Mutations in a minibinder designed against osmotically-inducible protein Y from Betaproteobacteria bacterium

Target sequence: MTKTGDMVADSAITAKVKTAMLADSDVKGLQINVETVNGVVTLTGSVDNKSHIDKAMSLTKGIEGVKSVENKLTAKAG

Starting binder sequence: SARLRMIEQTIREDKAELSRLRRKFDRAVNNGDERLAASAARNIRAIKDAIDILEMLRRRTLREMAQ

Folding the sequences together gives this model.
């Protein structure tokens, strides 16, 4: 459930996203930074390949309170 | 391990935010702002749930390293 005015605390969204990243065996969360502003989550950092970017985006979009996700991840040549 | 350090750092960050949210909740209650209090309570629950998962991941990671 998304909120206006009384934000779903961006920190709560960030916490959930970071947790999902750290729990996922493919993404691992080690090189991904997560910032959330007004429900818009920005992912920055490096991952091994494009499929890991797709996984990170999918995990993030599934978190309650996320309005949109800005993908700023880069894939390393694996 | 870098994974363990990231888990522990995230737990520390979440606990700090939990403290801030608890103060926000207390102020909202004192001001009679029921909507803000309810919002803070929901966010406190979300942070606590995340911490619980991270603590489980931390314990699992430590067990794997000990093997």
């Amino acid at each position: 459930m998304t909120k206006t005015g009384d934000m779903v605390a961006d920190s709560a969204i960030t916490a959930k996203v970071k947790t999902a990243m750290l729990a996922d065996s493919d993404v691992k969360g080690l090189q991904i930074n997560v910032e959330t502003v007004n429900g818009v989550v920005t992912l920055t950092g490096s991952v091994d390949n494009k499929s890991h970017i797709d996984k990170a985006m999918s995990l993030t979009k599934g978190i309650e309170g996320v309005k949109s996700v800005e993908n700023k991840l880069t894939a390393k040549a694996g | 391990s870098a994974r363990l350090r990231m888990i522990e750092q995230t737990i520390r960050e979440d606990k700090a935010e939990l403290s801030r949210l608890r103060r926000k909740f207390d102020r909202a209650v004192n001001n009679g702002d029921e909507r803000l209090a309810a919002s803070a309570a929901r966010n406190i629950r979300a942070i606590k749930d995340a911490i619980d998962i991270l603590e489980m991941l931390r314990r699992r990671t430590l067990r794997e390293m000990a093997q």

All structures, and the effect of each mutation on binding, were predicted by computer and not measured.

1. E13R, in the first helix of the starting binder, was expected to hurt binding. The glutamate had formed a salt bridge with target K18, whereas the arginine only grazed that lysine. Reversing the charge probably replaced an attraction with a repulsion between positive side chains. The starting sequence remained the working design.

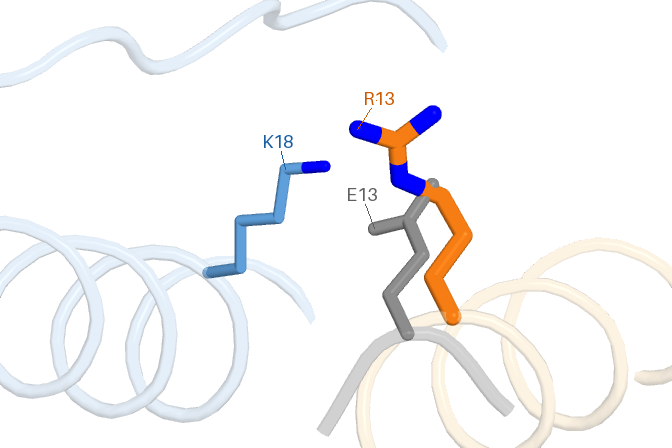
Binder mutation E13R beside target K18, with the old side chain gray, the new one orange and target residues blue, as in all close-ups. Throughout, dashed lines are the polar contacts of just the one model drawn; some don't hold up in repeat predictions, and the text doesn't count them.

2. Three mutations in the second helix, L36F, A50F and I53L, were together expected to hurt badly. L36 had made no consistent contact, but A50 had rested against target A15 and I53 against target T19. The candidate could not be placed reliably on the target, so its contacts were unknown. A rigid aromatic ring may have been hard to fit where alanine had been, although no single mutation could be blamed.

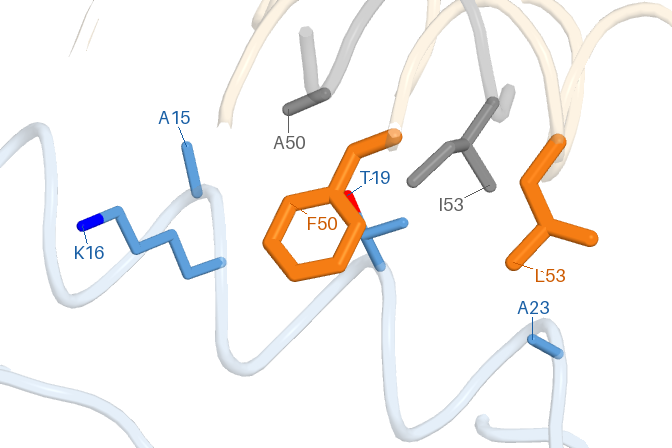
Binder mutations A50F and I53L with target A15, K16, T19 and A23.

3. On its own, A50G was expected to hurt, and it left the binding geometry uncertain. Glycine lacks the methyl group with which A50 had touched target A15, and its flexibility tends to destabilize helices. Either property could have weakened this part of the interface.

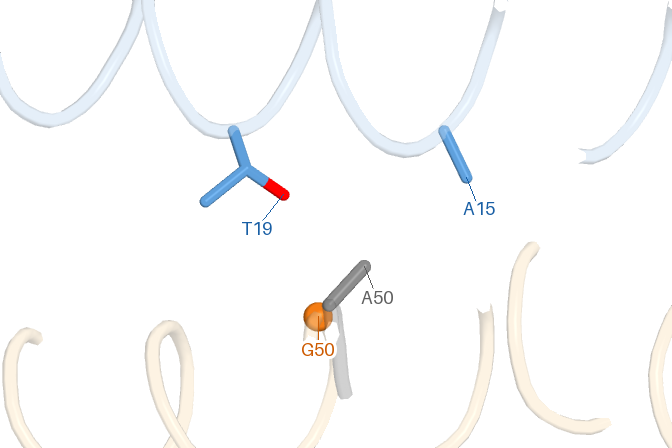
Binder mutation A50G near target A15 and T19.

4. L36A was expected to make little difference. Neither leucine nor alanine kept a stable contact with the target from this site in the second helix, so shortening the side chain apparently gave up nothing of value. The mutation was not retained.

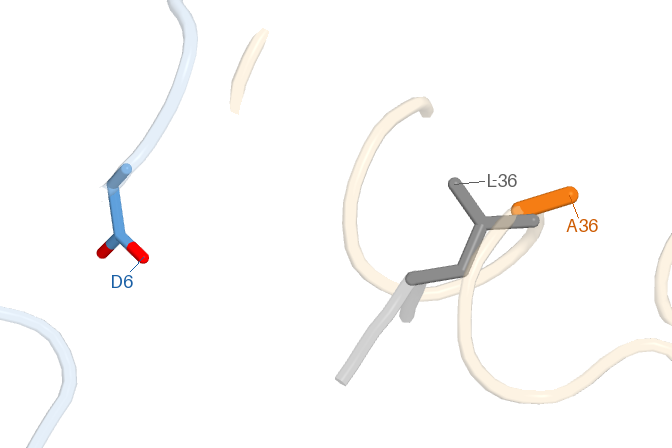
Binder mutation L36A, shown with target D6.

5. The candidate combining D14W, R35M and L54T was expected to hurt severely, and no dependable complex emerged. In the first helix, D14 had only brushed target A15, and tryptophan would need much more room. In the second, R35 had formed a salt bridge with target D6 while lying near the like-charged target K3, and L54 had packed against target T19. Methionine removes both the attraction and the repulsion, and threonine offers less nonpolar surface than leucine. These possible effects could not be separated.

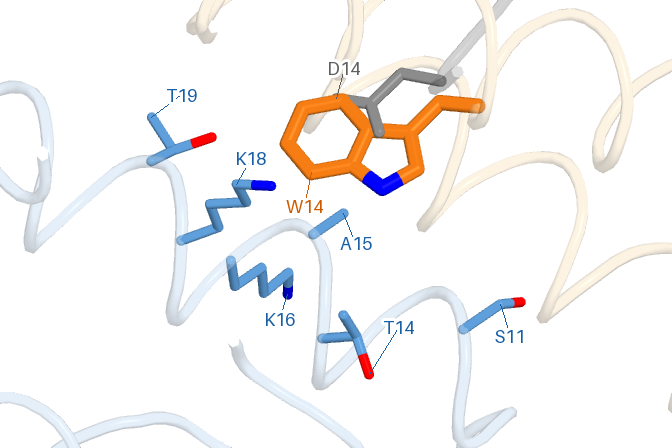
Binder mutation D14W among target S11, T14, A15, K16, K18 and T19.

6. L54P was expected to hurt greatly. The leucine had lain against target T19, but the proline candidate had no trustworthy position on the target. Proline cannot donate the backbone hydrogen bond that a helix requires, so it probably distorted the second helix as well as removing a hydrophobic contact.

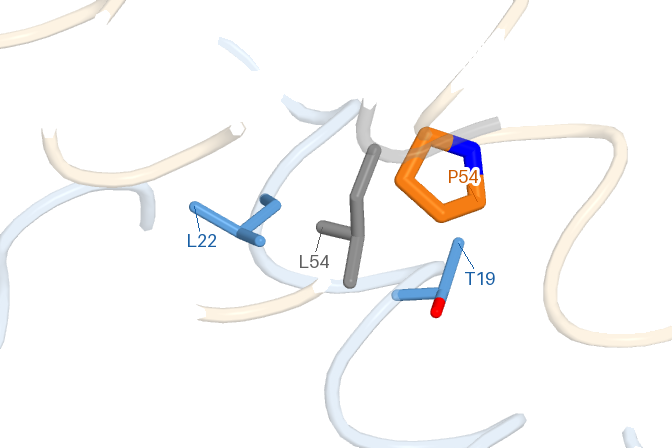
Binder mutation L54P with target T19 and L22.

7. Together, R42Q, L54F and L57E were expected to hurt markedly. All lay in the second helix, where R42 had no persistent contact, L54 met target T19, and L57 covered target L22 and A23. The new arrangement was too uncertain to interpret. A carboxylate facing nonpolar residues and a larger ring at position 54 were both plausible liabilities, and the starting sequence was again kept.

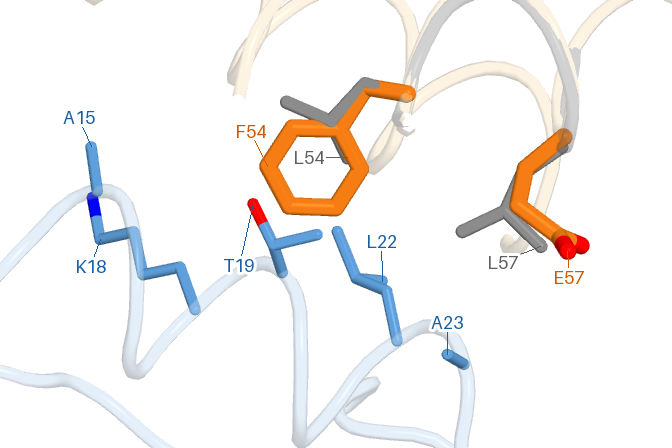
Binder mutations L54F and L57E, overlaid on the earlier design's pose, with target A15, K18, T19, L22 and A23.

8. E17Q, in the first helix, was expected to hurt. Like the glutamate, the glutamine lay against target S11 and hydrogen-bonded to it. Elsewhere, binder L21 and K24 came into contact with target V8, while binder N43 lost its hydrogen bond to the backbone of target A9. A charged carboxylate may accept the serine's hydrogen bond more strongly than a neutral amide does, but the contacts did not clearly explain the result.

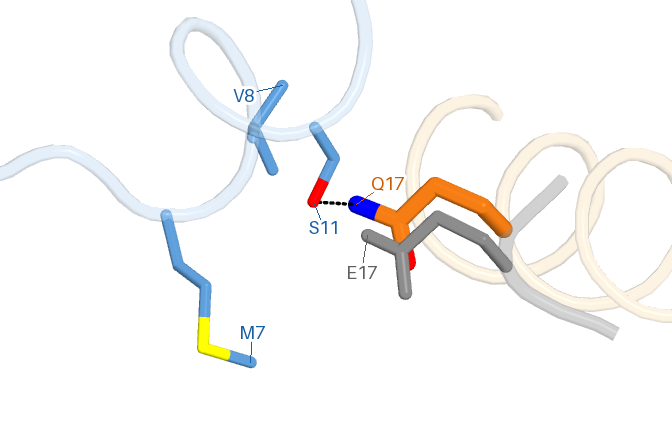
Binder mutation E17Q near target M7, V8 and S11.

9. L21I, L36F and A50M were jointly expected to help substantially. Neither original leucine had engaged the target consistently, but I21 in the first helix and F36 in the second both packed against target V8. Where A50 had reached only target A15, the longer, flexible methionine spread across target A15, K16 and T19. Binder R3 also settled against target K28, and binder N43 gave up its backbone hydrogen bond to target A9. Broader nonpolar coverage of the target helix probably accounted for the gain, although the share of each mutation was unknown. L36F had also been present in candidate 2, so it was evidently tolerated in at least some combinations. This candidate became the working design.

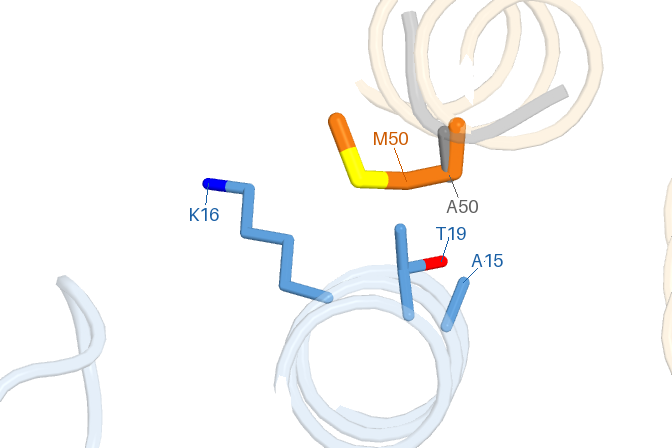
Binder mutation A50M with target A15, K16 and T19.

10. N43D, in the second helix of the new working design, was expected to hurt badly. The asparagine had nestled against target V8 and A12, and the aspartate kept only A12. Binder I47 also lost contact with target S11, as did binder M50 with target A15. Because the two side chains are nearly the same size, the likely cause was charge: a carboxylate is costly to strip of water against a nonpolar surface.

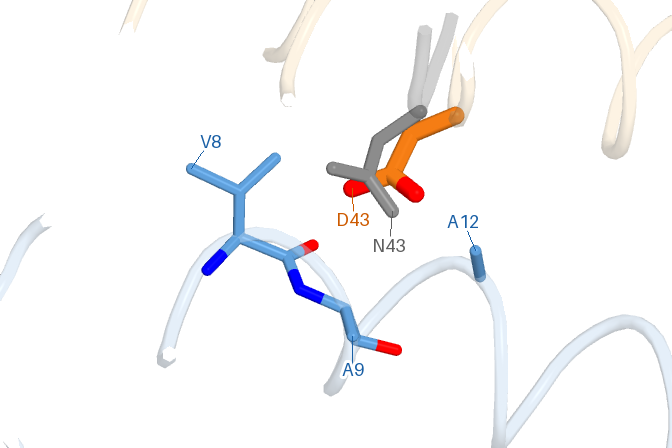
Binder mutation N43D beside target V8, A9 and A12.

11. D33R was expected neither to help nor to hurt appreciably. This residue sat in the loop between the binder's helices and made no lasting target contact with either charge. Binder F36 no longer packed against target V8, but that loss carried no evident penalty here. D33 was kept.

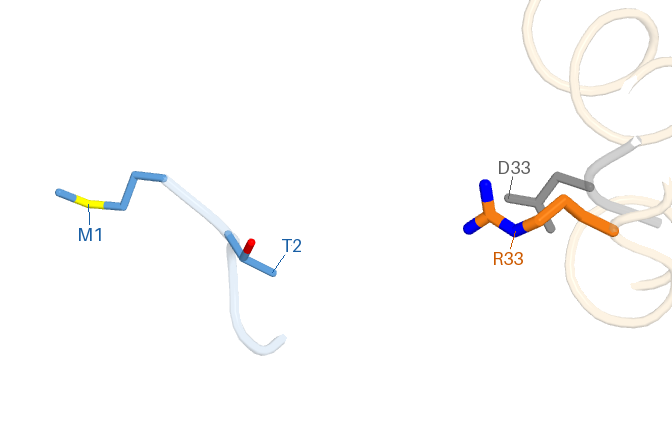
Binder mutation D33R, shown with target M1 and T2.

12. M50L, L54Q and L57K, on successive turns of the second helix, were expected to hurt severely. The original residues had formed a hydrophobic strip running from target A15 and K16, across T19, to L22 and A23. After the mutations, the binder could not be positioned with confidence. Introducing an amide and a charge probably spoiled that strip, while the separate effect of leucine at position 50 remained unknown.

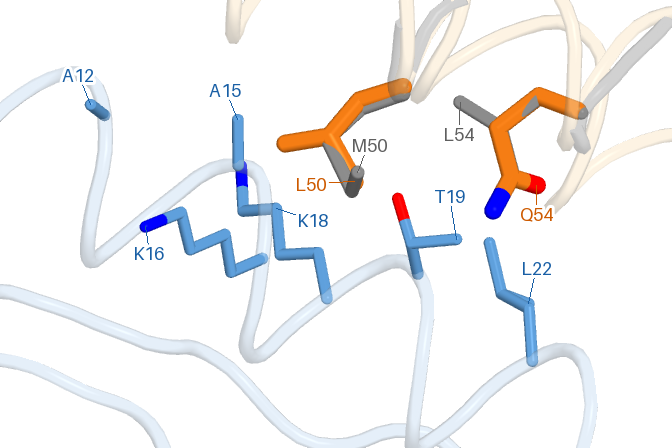
Binder mutations M50L and L54Q, overlaid on the earlier design's pose, with target A12, A15, K16, K18, T19 and L22.

13. R3Y, near the start of the first helix, was expected to help. The arginine had lain against K28 in a target loop, bringing like charges together. Tyrosine kept that contact without the charge, packed against target L22 and hydrogen-bonded to its backbone. Binder M6 gained a contact with target Q31, while binder I7 lost one with target L22. Relief of repulsion, together with a ring able to cover nonpolar atoms, probably explained the benefit. The mutation was carried into the working design.

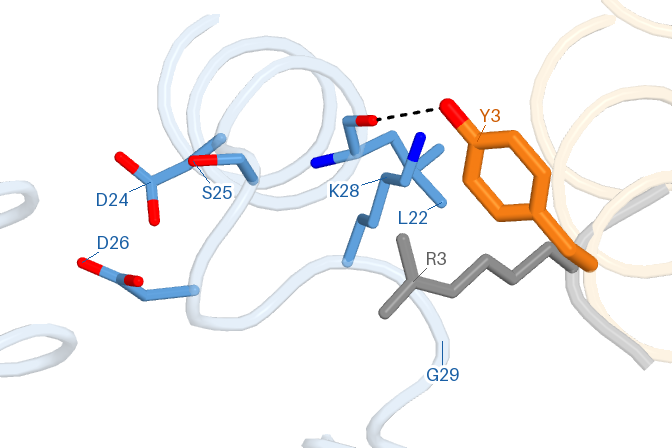
Binder mutation R3Y with target L22, D24, S25, D26, K28 and G29.

14. The single mutation M50V was expected to hurt. Valine touched the same target residues as methionine (A15, K16 and T19), but binder L54, a turn along the helix, lost its contact with target L22. The short, branched side chain may have fitted less snugly and shifted the neighboring packing, and valine also favors helices less than methionine does. M50 was retained.

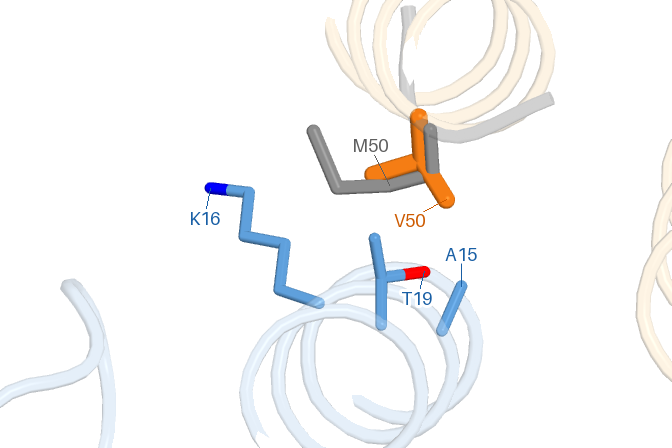
Binder mutation M50V against target A15, K16 and T19.

15. In combination, K24A, I53S and L54D were expected to hurt greatly. In the first helix, K24 had only skimmed target M7 and V8, and alanine made no regular contact. In the second, S53 scarcely reached target T19, which isoleucine had covered, and D54 hydrogen-bonded to T19 in place of leucine's packing against target T19 and L22. Binder Y3 and M6 also lost their packing against target L22. The new hydrogen bond apparently could not make up for the hydrophobic contact surrendered.

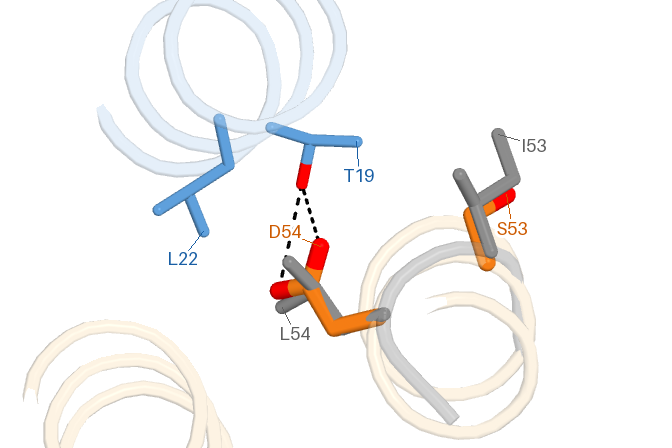
Binder mutations L54D and I53S with target T19 and L22.

16. The set E17I, N43D and M50N was expected to hurt markedly. I17 still touched target S11 but could not hydrogen-bond to it, and D43 lost asparagine's contacts with target V8 and A12. N50 hydrogen-bonded to target T19 and the backbone of target A15, but of methionine's packing partners it kept only T19. Binder I7 regained target L22, while binder T10, F36 and I47 parted from target K18, V8 and S11, respectively. N43D alone had been strongly unfavorable in candidate 10, so the other mutations could not be judged individually.

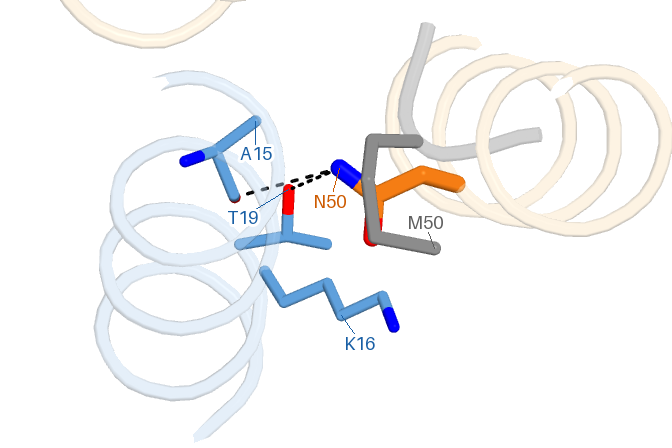
Binder mutation M50N near target A15, K16 and T19.

17. K24E was expected to leave binding essentially unchanged. The lysine had made glancing contact with target M7 and V8, and the glutamate was similarly marginal against target T4. Charge seemed to matter little at this peripheral site in the first helix, and the working design kept K24.

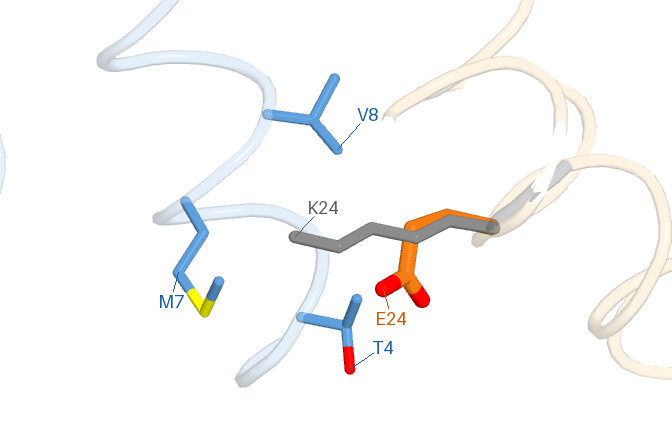
Binder mutation K24E with target T4, M7 and V8.

18. S39L, N43E and I47N, all in the second helix, were expected to hurt badly. L39 reached target M7, where serine had made no steady contact. However, E43 only grazed target V8, whereas asparagine had packed against V8 and A12, and N47 lost isoleucine's contacts with target S11 and A12. Binder I21 and F36 also came away from target V8. The result was consistent with this surface disfavoring an acid at position 43, although the loss of isoleucine may have mattered as much.

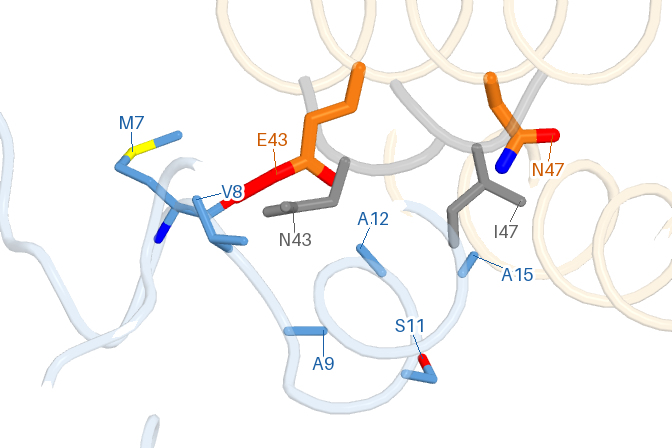
Binder mutations N43E and I47N with target M7, V8, A9, S11, A12 and A15.

The best design overall was candidate 13, which carried R3Y, L21I, L36F and A50M. Its interface was modelled with confidence, and it was predicted to bind far better than the starting design.

Final binder sequence: SAYLRMIEQTIREDKAELSRIRRKFDRAVNNGDERFAASAARNIRAIKDMIDILEMLRRRTLREMAQ

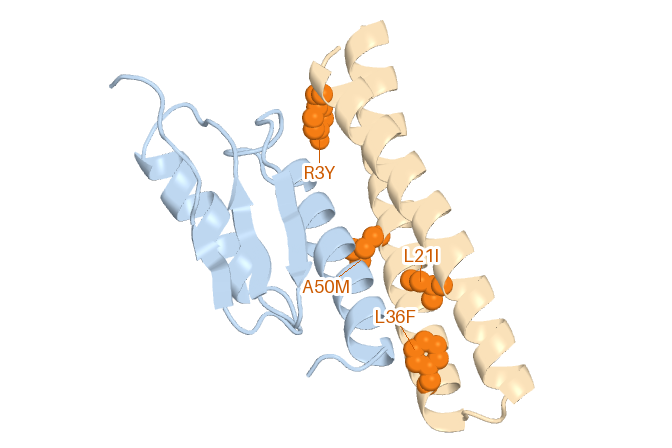
The final complex, with the target pale blue, the binder pale orange and side chains that differ from the start shown as orange spheres.

The predictions favored a binder that covered the target's helical face from V8 to A23 with mostly nonpolar side chains. Binder I21 and F36 enclosed target V8, with F36 also reaching target T4 and G5, and binder I47 covered target S11 and A12. At binder position 50, methionine spanned target A15, K16 and T19 and was preferred to valine. Binder I53, L54 and L57 continued the strip over target T19, L22 and A23, and binder M6 and T10 met target L22 from the other helix. Most of these hydrophobic positions were altered only in combinations or not at all, so their individual preferences were less certain.

Among the polar positions, the predictions favored glutamate at binder 13 for target K18, glutamate at 17 for target S11, neutral asparagine at 43 against target V8 and A12, and tyrosine at 3 beside target L22 and K28. Binder positions 24 and 33 tolerated charge reversal. The predictions disfavored arginine facing target K18 or K28, an acid at binder 43, glycine at 50, proline at 54, and combinations that made the hydrophobic strip polar, even when they added hydrogen bonds.